An arginine juts from the first helix of this bacterial four-helix bundle protein, between an N-terminal loop and a pair of glutamates. The starting nanobody met it with two tyrosines.

Target: MQKFDLEDRTTEFAKRVIRLCKAVPKNSMNNRLIGQVVGSAGSVGANYREANDSLGKKDFVHRLKISRKESKEAIHWLELIAEANPELKTRMNDLFNEAKELRNILSAIIKKVEK

Starting nanobody: EVQLLESGGGLVQAGDSLRLSCAASGRAAQAGATGWFRQAPGKEREFVAAINNIRGSTYYADSVKGRFTISRDNAKNTVYLQMNSLKPEDTAIYYCAAGYIAKYVTYSDEEVYHYWGQGTQVTVSS

Modelled complex:
């Protein structure tokens, strides 16, 4: 089983979101939702990587808070995709849980570093 | 669901050795770091040792350096804590934990370990 640092784990999350989006039926409503969730999922890892390049604790915390915000937004968009496409709900459960875990992991790091 | 399972605890005499095992599954098996923490009766939980699951670097609390060795079997997703020269002061519940270490946090910061086992008792009699 592959071990991930958090950079790799956030990238894998975004890849799984992309794979889900390839299975979503293409219509005007879904196309909007797909664009939003791909953006949010990709931004989790991008901002985490920016935090690793930070110039100090304040900059680090700022970037991590943005990464966490993007994980919360990804949860929102996944909920909307599930509402619009109920046949995909089972496939999406693990992605929901992963996004929530990423949010929680990022929250714990933020809390520790802020003190 | 159980993602970290400790084993190997028991009752031993001072000077004896024990090896603890921590088997990881699910998302815990993908974590970047594994740590051991312990809690003696009436005391706060304290850091014992940690290993970076990717690079293999190891970290130890001062109280166990030279006596304890942490190691990892990548094929089995299992981390071991070899405890030599045990002392009554090592008596505690030993917890395995897994998580992610980021810039500005250290391996002893238990708050960043997201997954925890239920613990295994180690008792060292004098």
């Amino acid at each position: 089983m592959q071990k991930f640092d958090l950079e790799d784990r956030t990238t894998e999350f975004a890849k799984r979101v992309i794979r889900l989006c390839k299975a979503v039926p293409k219509n005007s409503m879904n196309n909007r939702l797909i664009g939003q969730v791909v953006g949010s999922a990709g931004s989790v890892g991008a901002n985490y990587r920016e935090a690793n390049d930070s110039l100090g604790k304040k900059d680090f915390v700022h970037r991590l808070k943005i990464s966490r915000k993007e994980s919360k937004e990804a949860i929102h968009w996944l909920e909307l995709i599930a509402e619009a496409n109920p046949e995909l709900k089972t496939r999406m459960n693990d992605l929901f849980n992963e996004a929530k875990e990423l949010r929680n992991i990022l929250s714990a790091i933020i809390k520790k570093v802020e003190k | 669901e159980v993602q970290l399972l400790e084993s190997g605890g028991g009752l031993v005499q001072a000077g004896d050795s024990l090896r603890l095992s921590c088997a990881a599954s699910g998302r815990a098996a993908q974590a970047g770091a594994t740590g051991w923490f312990r809690q003696a009766p009436g005391k706060e939980r304290e850091f014992v040792a940690a290993i970076n699951n990717i690079r293999g670097s190891t970290y130890y609390a001062d109280s166990v350096k030279g006596r304890f060795t942490i190691s990892r079997d990548n094929a089995k997703n299992t981390v071991y804590l070899q405890m030599n020269s045990l002392k009554p002061e090592d008596t505690a519940i030993y917890y395995c934990a897994a998580g992610y270490i980021a810039k500005y946090v250290t391996y002893s910061d238990e708050e960043v370990y997201h997954y925890w086992g239920q613990g295994t008792q180690v008792t060292v009699s004098s």

All structures and binding outcomes here were computed, and none was measured. Numbering runs sequentially along each chain, not by an antibody scheme. Mutations are always in the binder, and each mutant was compared with the parent, the best design up to then.

## Gln30→Ser

Gln30, in CDR1, rested against the target's Met1 and Phe4, with a backbone hydrogen bond to Phe4. Serine likely made the nanobody a looser binder. It only grazed target Arg9, and the loss of that backbone bond may have freed the N-terminal loop.

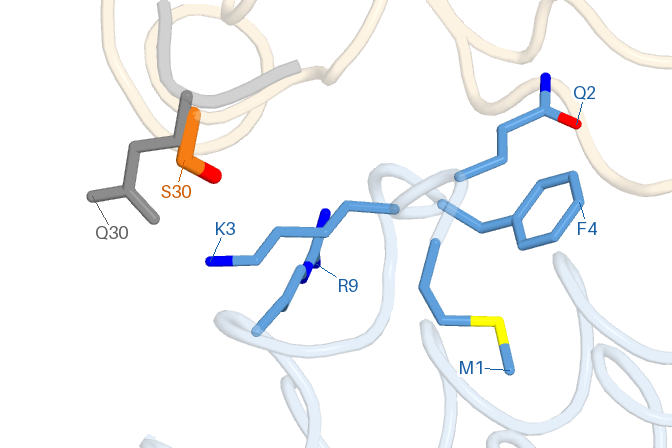
Gln30→Ser near Met1, Phe4 and Arg9, with the old side chain gray, the new one orange and target residues blue. In every panel, a dashed line is a polar contact in that particular model; the description keeps to bonds found in a majority of the models.

## Glu111→Lys

Glu111, in CDR3, just brushed target Ala108 and Lys112. The lysine mutant showed far poorer predicted binding. No reliable pose emerged, perhaps because a positive charge now faced the target's lysine.

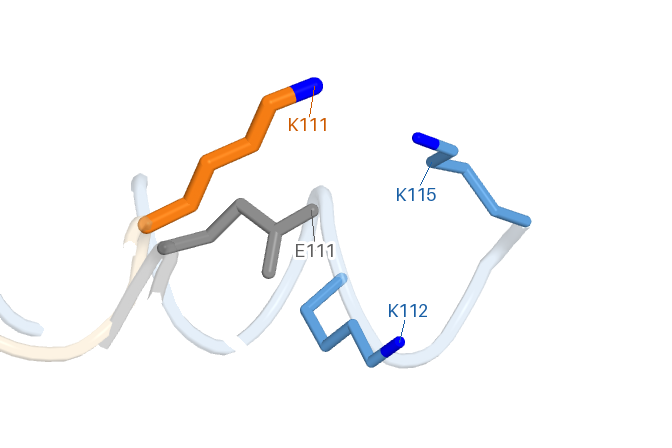
Glu111→Lys beside target Lys112 and Lys115.

## Tyr104→Trp

CDR3's Tyr104 nestled among target Gly56, Lys57, Phe60 and Val113. With tryptophan, modelled binding went down. The larger ring kept the same neighbors, but the binder's Gln30 lost hold of target Phe4, suggesting that the bulk disturbed the fit farther away.

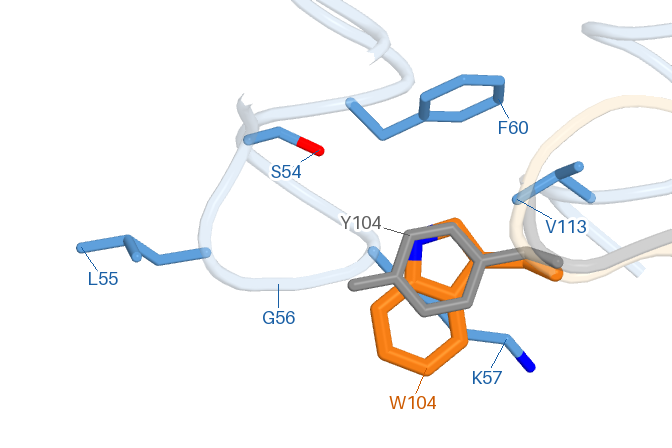
Tyr104→Trp among target Gly56, Lys57, Phe60 and Val113.

## Arg27→Asn + Gln30→Gly + Tyr115→Thr

CDR1's Arg27 formed salt bridges with target Asp94, Glu98 and Glu101, while Gln30 held the N-terminal loop. CDR3's Tyr115 hydrogen-bonded to target Arg9 and Glu101. The short version: likely much worse binding. The complex had no dependable pose, plausibly because three anchors changed at once.

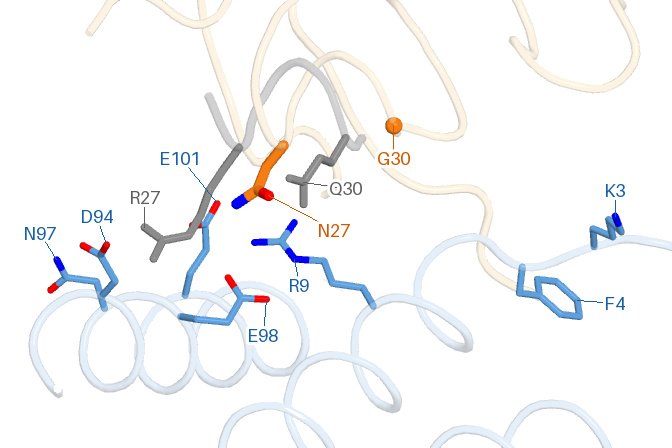
Arg27→Asn + Gln30→Gly near target Phe4, Asp94, Glu98 and Glu101.

## Arg27→Gln + Lys103→Gly + Tyr115→Met

Alongside Arg27 and Tyr115, this mutant replaced CDR3's Lys103, which lay against target Phe60 and bonded to the Ser54 backbone. In silico, affinity fell sharply. The pose was again uncertain, and none of the replacements could supply the lost charges or hydroxyl.

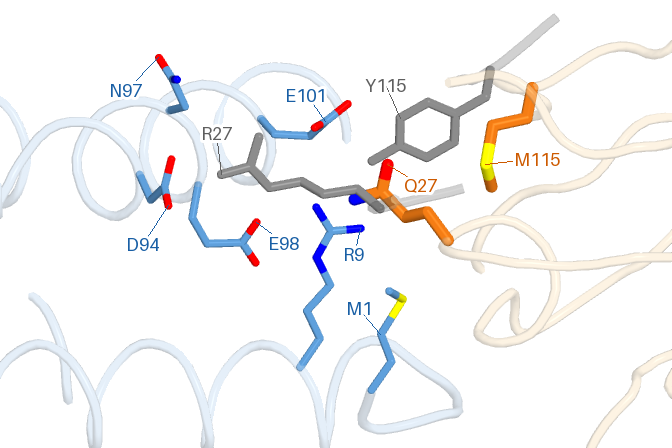
Arg27→Gln + Tyr115→Met near target Arg9, Asp94, Glu98 and Glu101.

## Gln30→Arg + Val112→Ile + His114→Leu

Gln30 held the target's N-terminal loop, while CDR3's Val112 and His114 touched target Ile109 and Ile105, respectively. The trio likely made a looser binder. The pose shifted, and Arg30 left the loop for a salt bridge with target Glu98, near the like charges of Arg9 and Arg16. Leu114 kept its partner and Ile112 did not, so the cause could not be isolated.

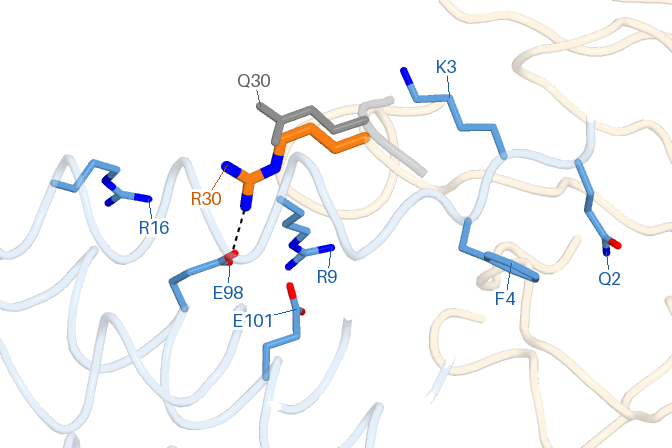
Gln30→Arg with target Phe4, Arg9, Arg16 and Glu98.

## Tyr100→Leu

CDR3's Tyr100 lay against target Asp5, Leu6, Arg9 and Ile105, and hydrogen-bonded to Arg9. The leucine mutant showed much weaker computed binding. It found no convincing pose, suggesting that this half-polar pocket needed the ring, the hydroxyl or both.

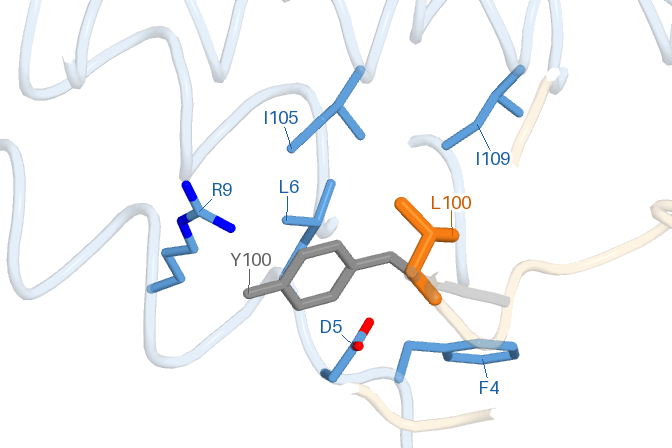
Tyr100→Leu among target Asp5, Leu6, Arg9 and Ile105.

## Tyr115→Leu

Tyr115 linked target Arg9 and Glu101. When leucine took its place, predicted binding dropped steeply. Leu115 made no lasting contact, probably because a shorter, nonpolar side chain had little to offer this charged pair.

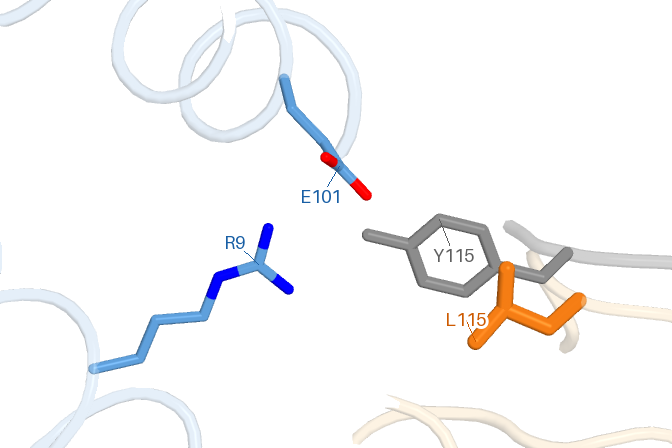
Tyr115→Leu beside target Arg9 and Glu101.

## Asn53→Gln + Lys103→Arg + Val105→Thr

CDR2's Asn53 touched target Lys3. In CDR3, Lys103 met target Ser54 and Phe60, and Val105 leaned on target Lys112. The verdict was likely better binding, and this became the parent.

Gln53 kept its contact, while Thr105 only skimmed the target. Arg103 added hydrogen bonds to the target's Asn52 backbone and Ser54 side chain, and the binder's Tyr104 gained one to the Lys57 backbone. That network may have helped, though no mutation was tested alone.

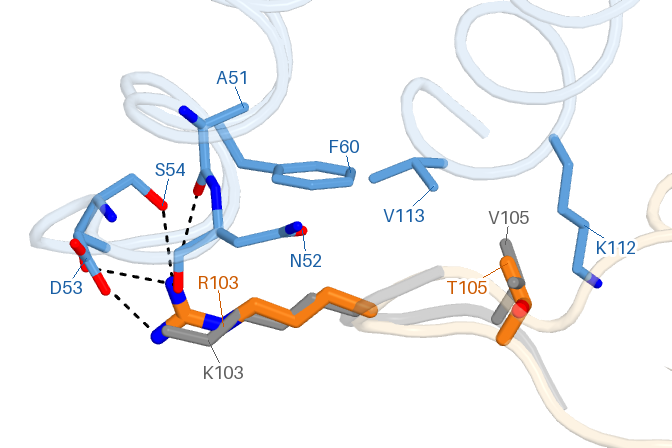
Lys103→Arg + Val105→Thr near target Asn52, Ser54, Phe60 and Lys112.

## Gly32→His + Tyr104→Thr + Thr105→Ile

CDR1's Gly32 shared a backbone hydrogen bond with target Phe4. Tyr104 covered the patch around target Phe60, and Thr105 grazed target Lys112 and Val113. In silico, these mutations greatly lowered affinity. No trustworthy pose remained, with the missing aromatic ring one plausible cause.

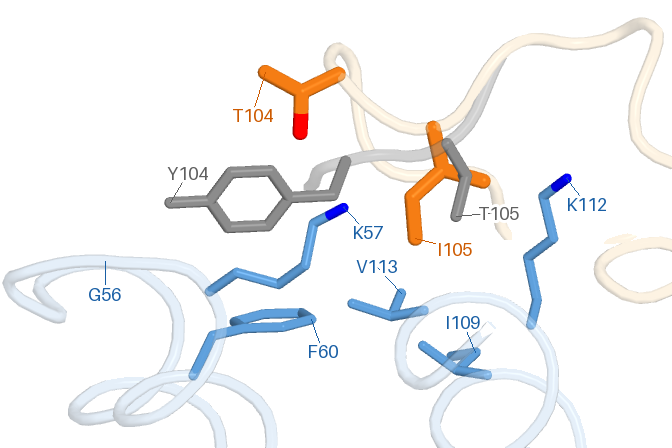
Tyr104→Thr + Thr105→Ile, laid onto the parent's pose, near target Lys57, Phe60, Lys112 and Val113.

## Gln30→Ser

In this parent, Gln30 touched target Met1 and bonded to the Phe4 backbone. Serine likely made the binder neither tighter nor looser. This time the backbone bond survived, hinting that it mattered more than the side chain.

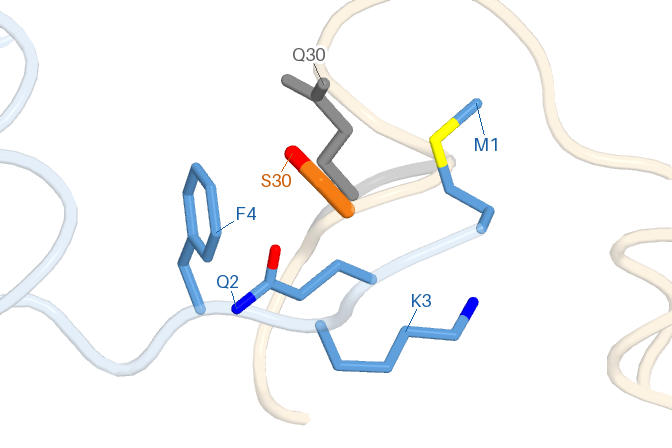
Gln30→Ser beside target Met1 through Phe4.

## Glu111→Trp

Glu111 now rested against target Lys112. The tryptophan mutant showed far poorer modelled binding, despite touching target Ala108, Lys111 and Lys112. As with lysine here, removing an acid from beside a positive surface may have been the cost.

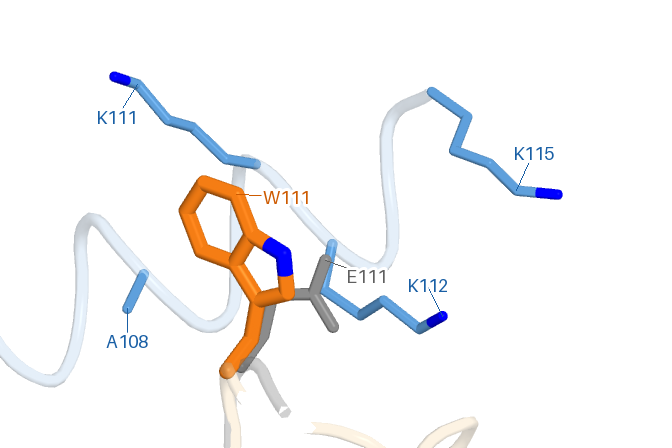
Glu111→Trp against target Ala108, Lys111 and Lys112.

## Val112→Ile + His114→Asn

Val112 no longer had a stable target contact, and His114 sat on target Ile105. With both mutations applied, predicted binding went up, and the pair was carried forward. Ile112 stayed off the target and Asn114 kept the same partner, so contacts did not explain the gain.

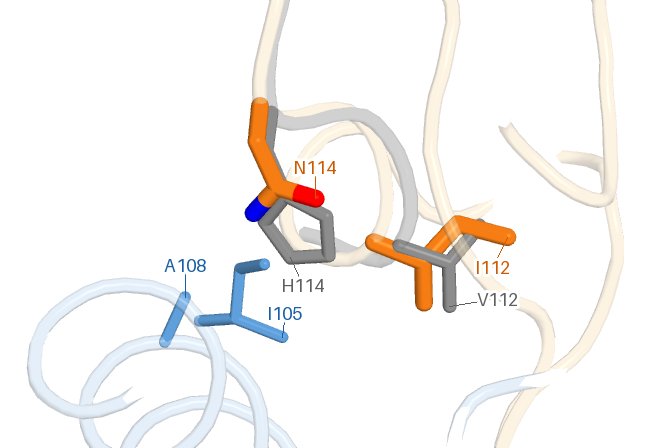
Val112→Ile + His114→Asn near target Ile105 and Ala108.

## Gln30→Arg + Arg103→Lys

Gln30 touched the target's N-terminal loop, and Arg103 bonded to the backbone of target Ala51, Asn52 and Ser54. In short, there was likely no change, and the parent stayed. Arg30 preserved the bond to target Phe4, and Lys103 kept those to Asn52 and Ser54, so either long, basic side chain seemed workable at 103.

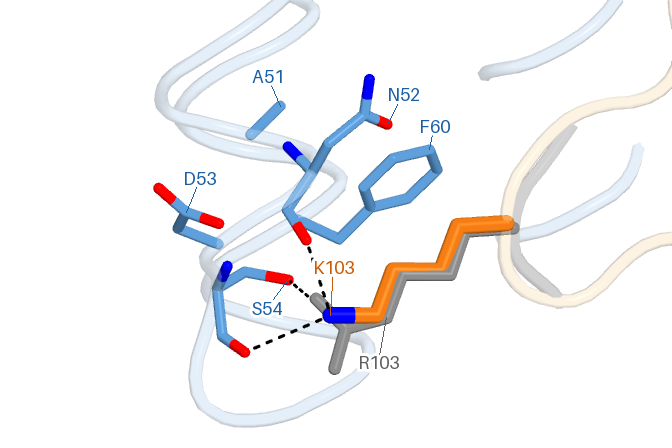
Arg103→Lys beside target Ala51, Asn52, Ser54 and Phe60.

## Tyr100→Met + Tyr104→Arg + Tyr115→Asn

Tyr100 and Tyr115 held target Arg9, while Tyr104 lay on target Phe60. In silico, replacing all three cut affinity severely. The mutant had no credible pose, consistent with the earlier single mutations at these positions.

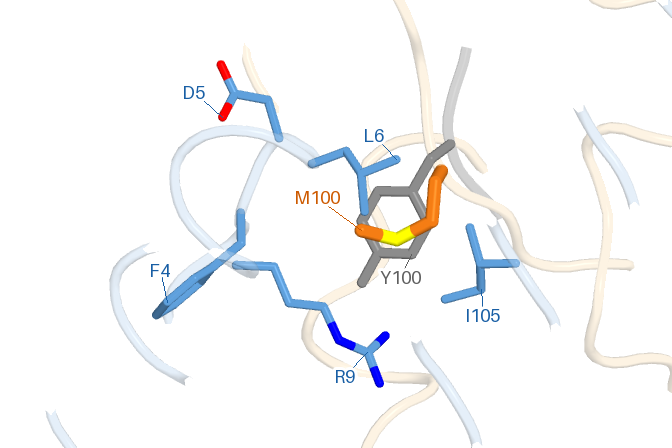
Tyr100→Met, laid onto the parent's pose, among target Asp5, Leu6, Arg9 and Ile105.

## Gly32→Glu

Gly32 met target Phe4 backbone to backbone. Glutamate likely made a tighter binder, and this mutant became the parent. Glu32 kept the bond and packed against target Asp5, while the binder's Gln30 settled onto Phe4. Since two acids would not attract, closer packing or a stiffer CDR1 seemed the likelier reason.

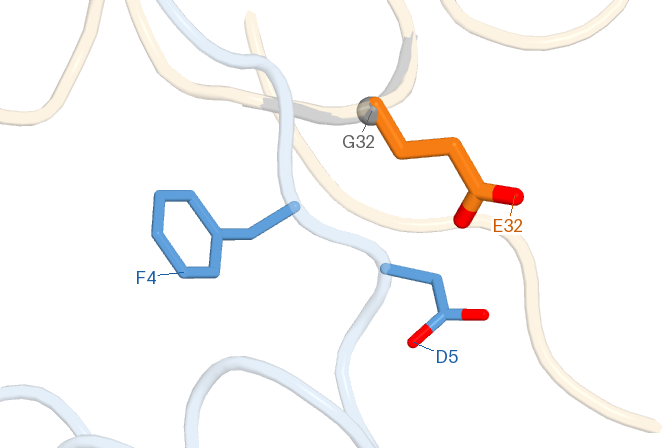
Gly32→Glu beside target Phe4 and Asp5.

## Glu111→Thr + Asn114→Glu + Tyr115→Asp

Glu111 touched target Lys112, Asn114 touched target Ile105, and Tyr115 bridged target Arg9 and Glu101. The mutant showed poorer predicted binding. Thr111 barely reached the target, Asp115 lost contact, and the binder's Arg27 lost its salt bridge to target Glu98. Glu114 gained one with target Arg9, which may have softened the loss, though it also approached Glu101's like charge.

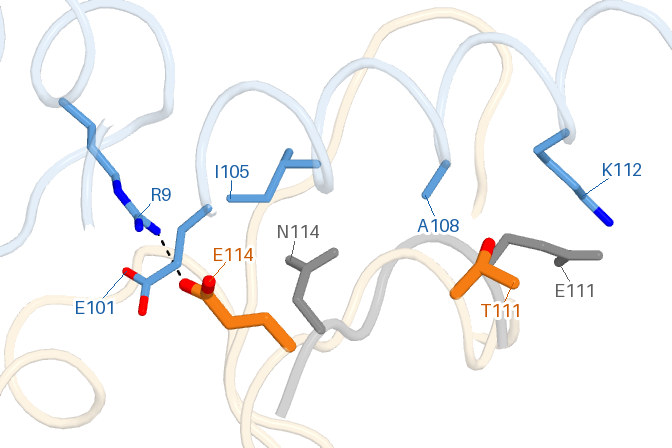
Glu111→Thr + Asn114→Glu near target Arg9, Glu101, Ile105 and Lys112.

## What the target wants

The best design carried Gly32→Glu + Asn53→Gln + Lys103→Arg + Val105→Thr + Val112→Ile + His114→Asn. Its predicted binding was far better than the start's, with a confidently modelled interface.

Final nanobody: EVQLLESGGGLVQAGDSLRLSCAASGRAAQAEATGWFRQAPGKEREFVAAINQIRGSTYYADSVKGRFTISRDNAKNTVYLQMNSLKPEDTAIYYCAAGYIARYTTYSDEEIYNYWGQGTQVTVSS

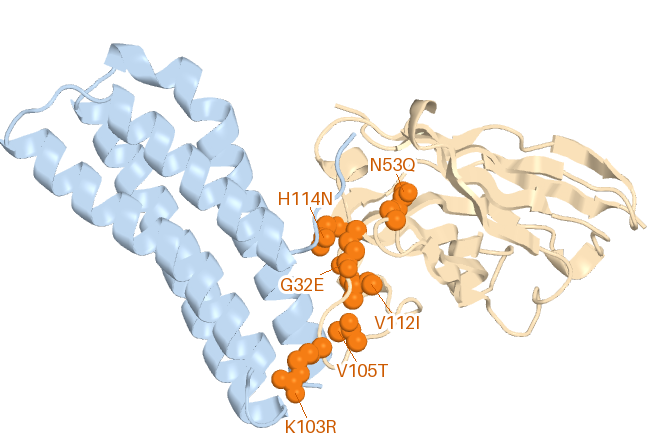
The final complex, with the target pale blue, the binder pale orange and side chains that differ from the start as orange spheres.

The predictions favored three CDR3 tyrosines: Tyr100 between target Leu6, Arg9 and Ile105, Tyr115 across target Arg9 and Glu101, and Tyr104 on target Phe60. They also favored Glu111 beside target Lys112 and a long, basic side chain at 103, facing the backbone around target Ser54. The binder's Arg27 and Asp109 formed salt bridges with target Glu98 and Lys112, respectively, though neither was tested alone.

Along the target's N-terminal loop, the models preferred glutamate to glycine at binder position 32, and tolerated different side chains at 30 when the backbone bond to Phe4 held. They argued against aliphatic replacements for Tyr100 or Tyr115, a larger ring at 104, and a positive or bulky residue at 111.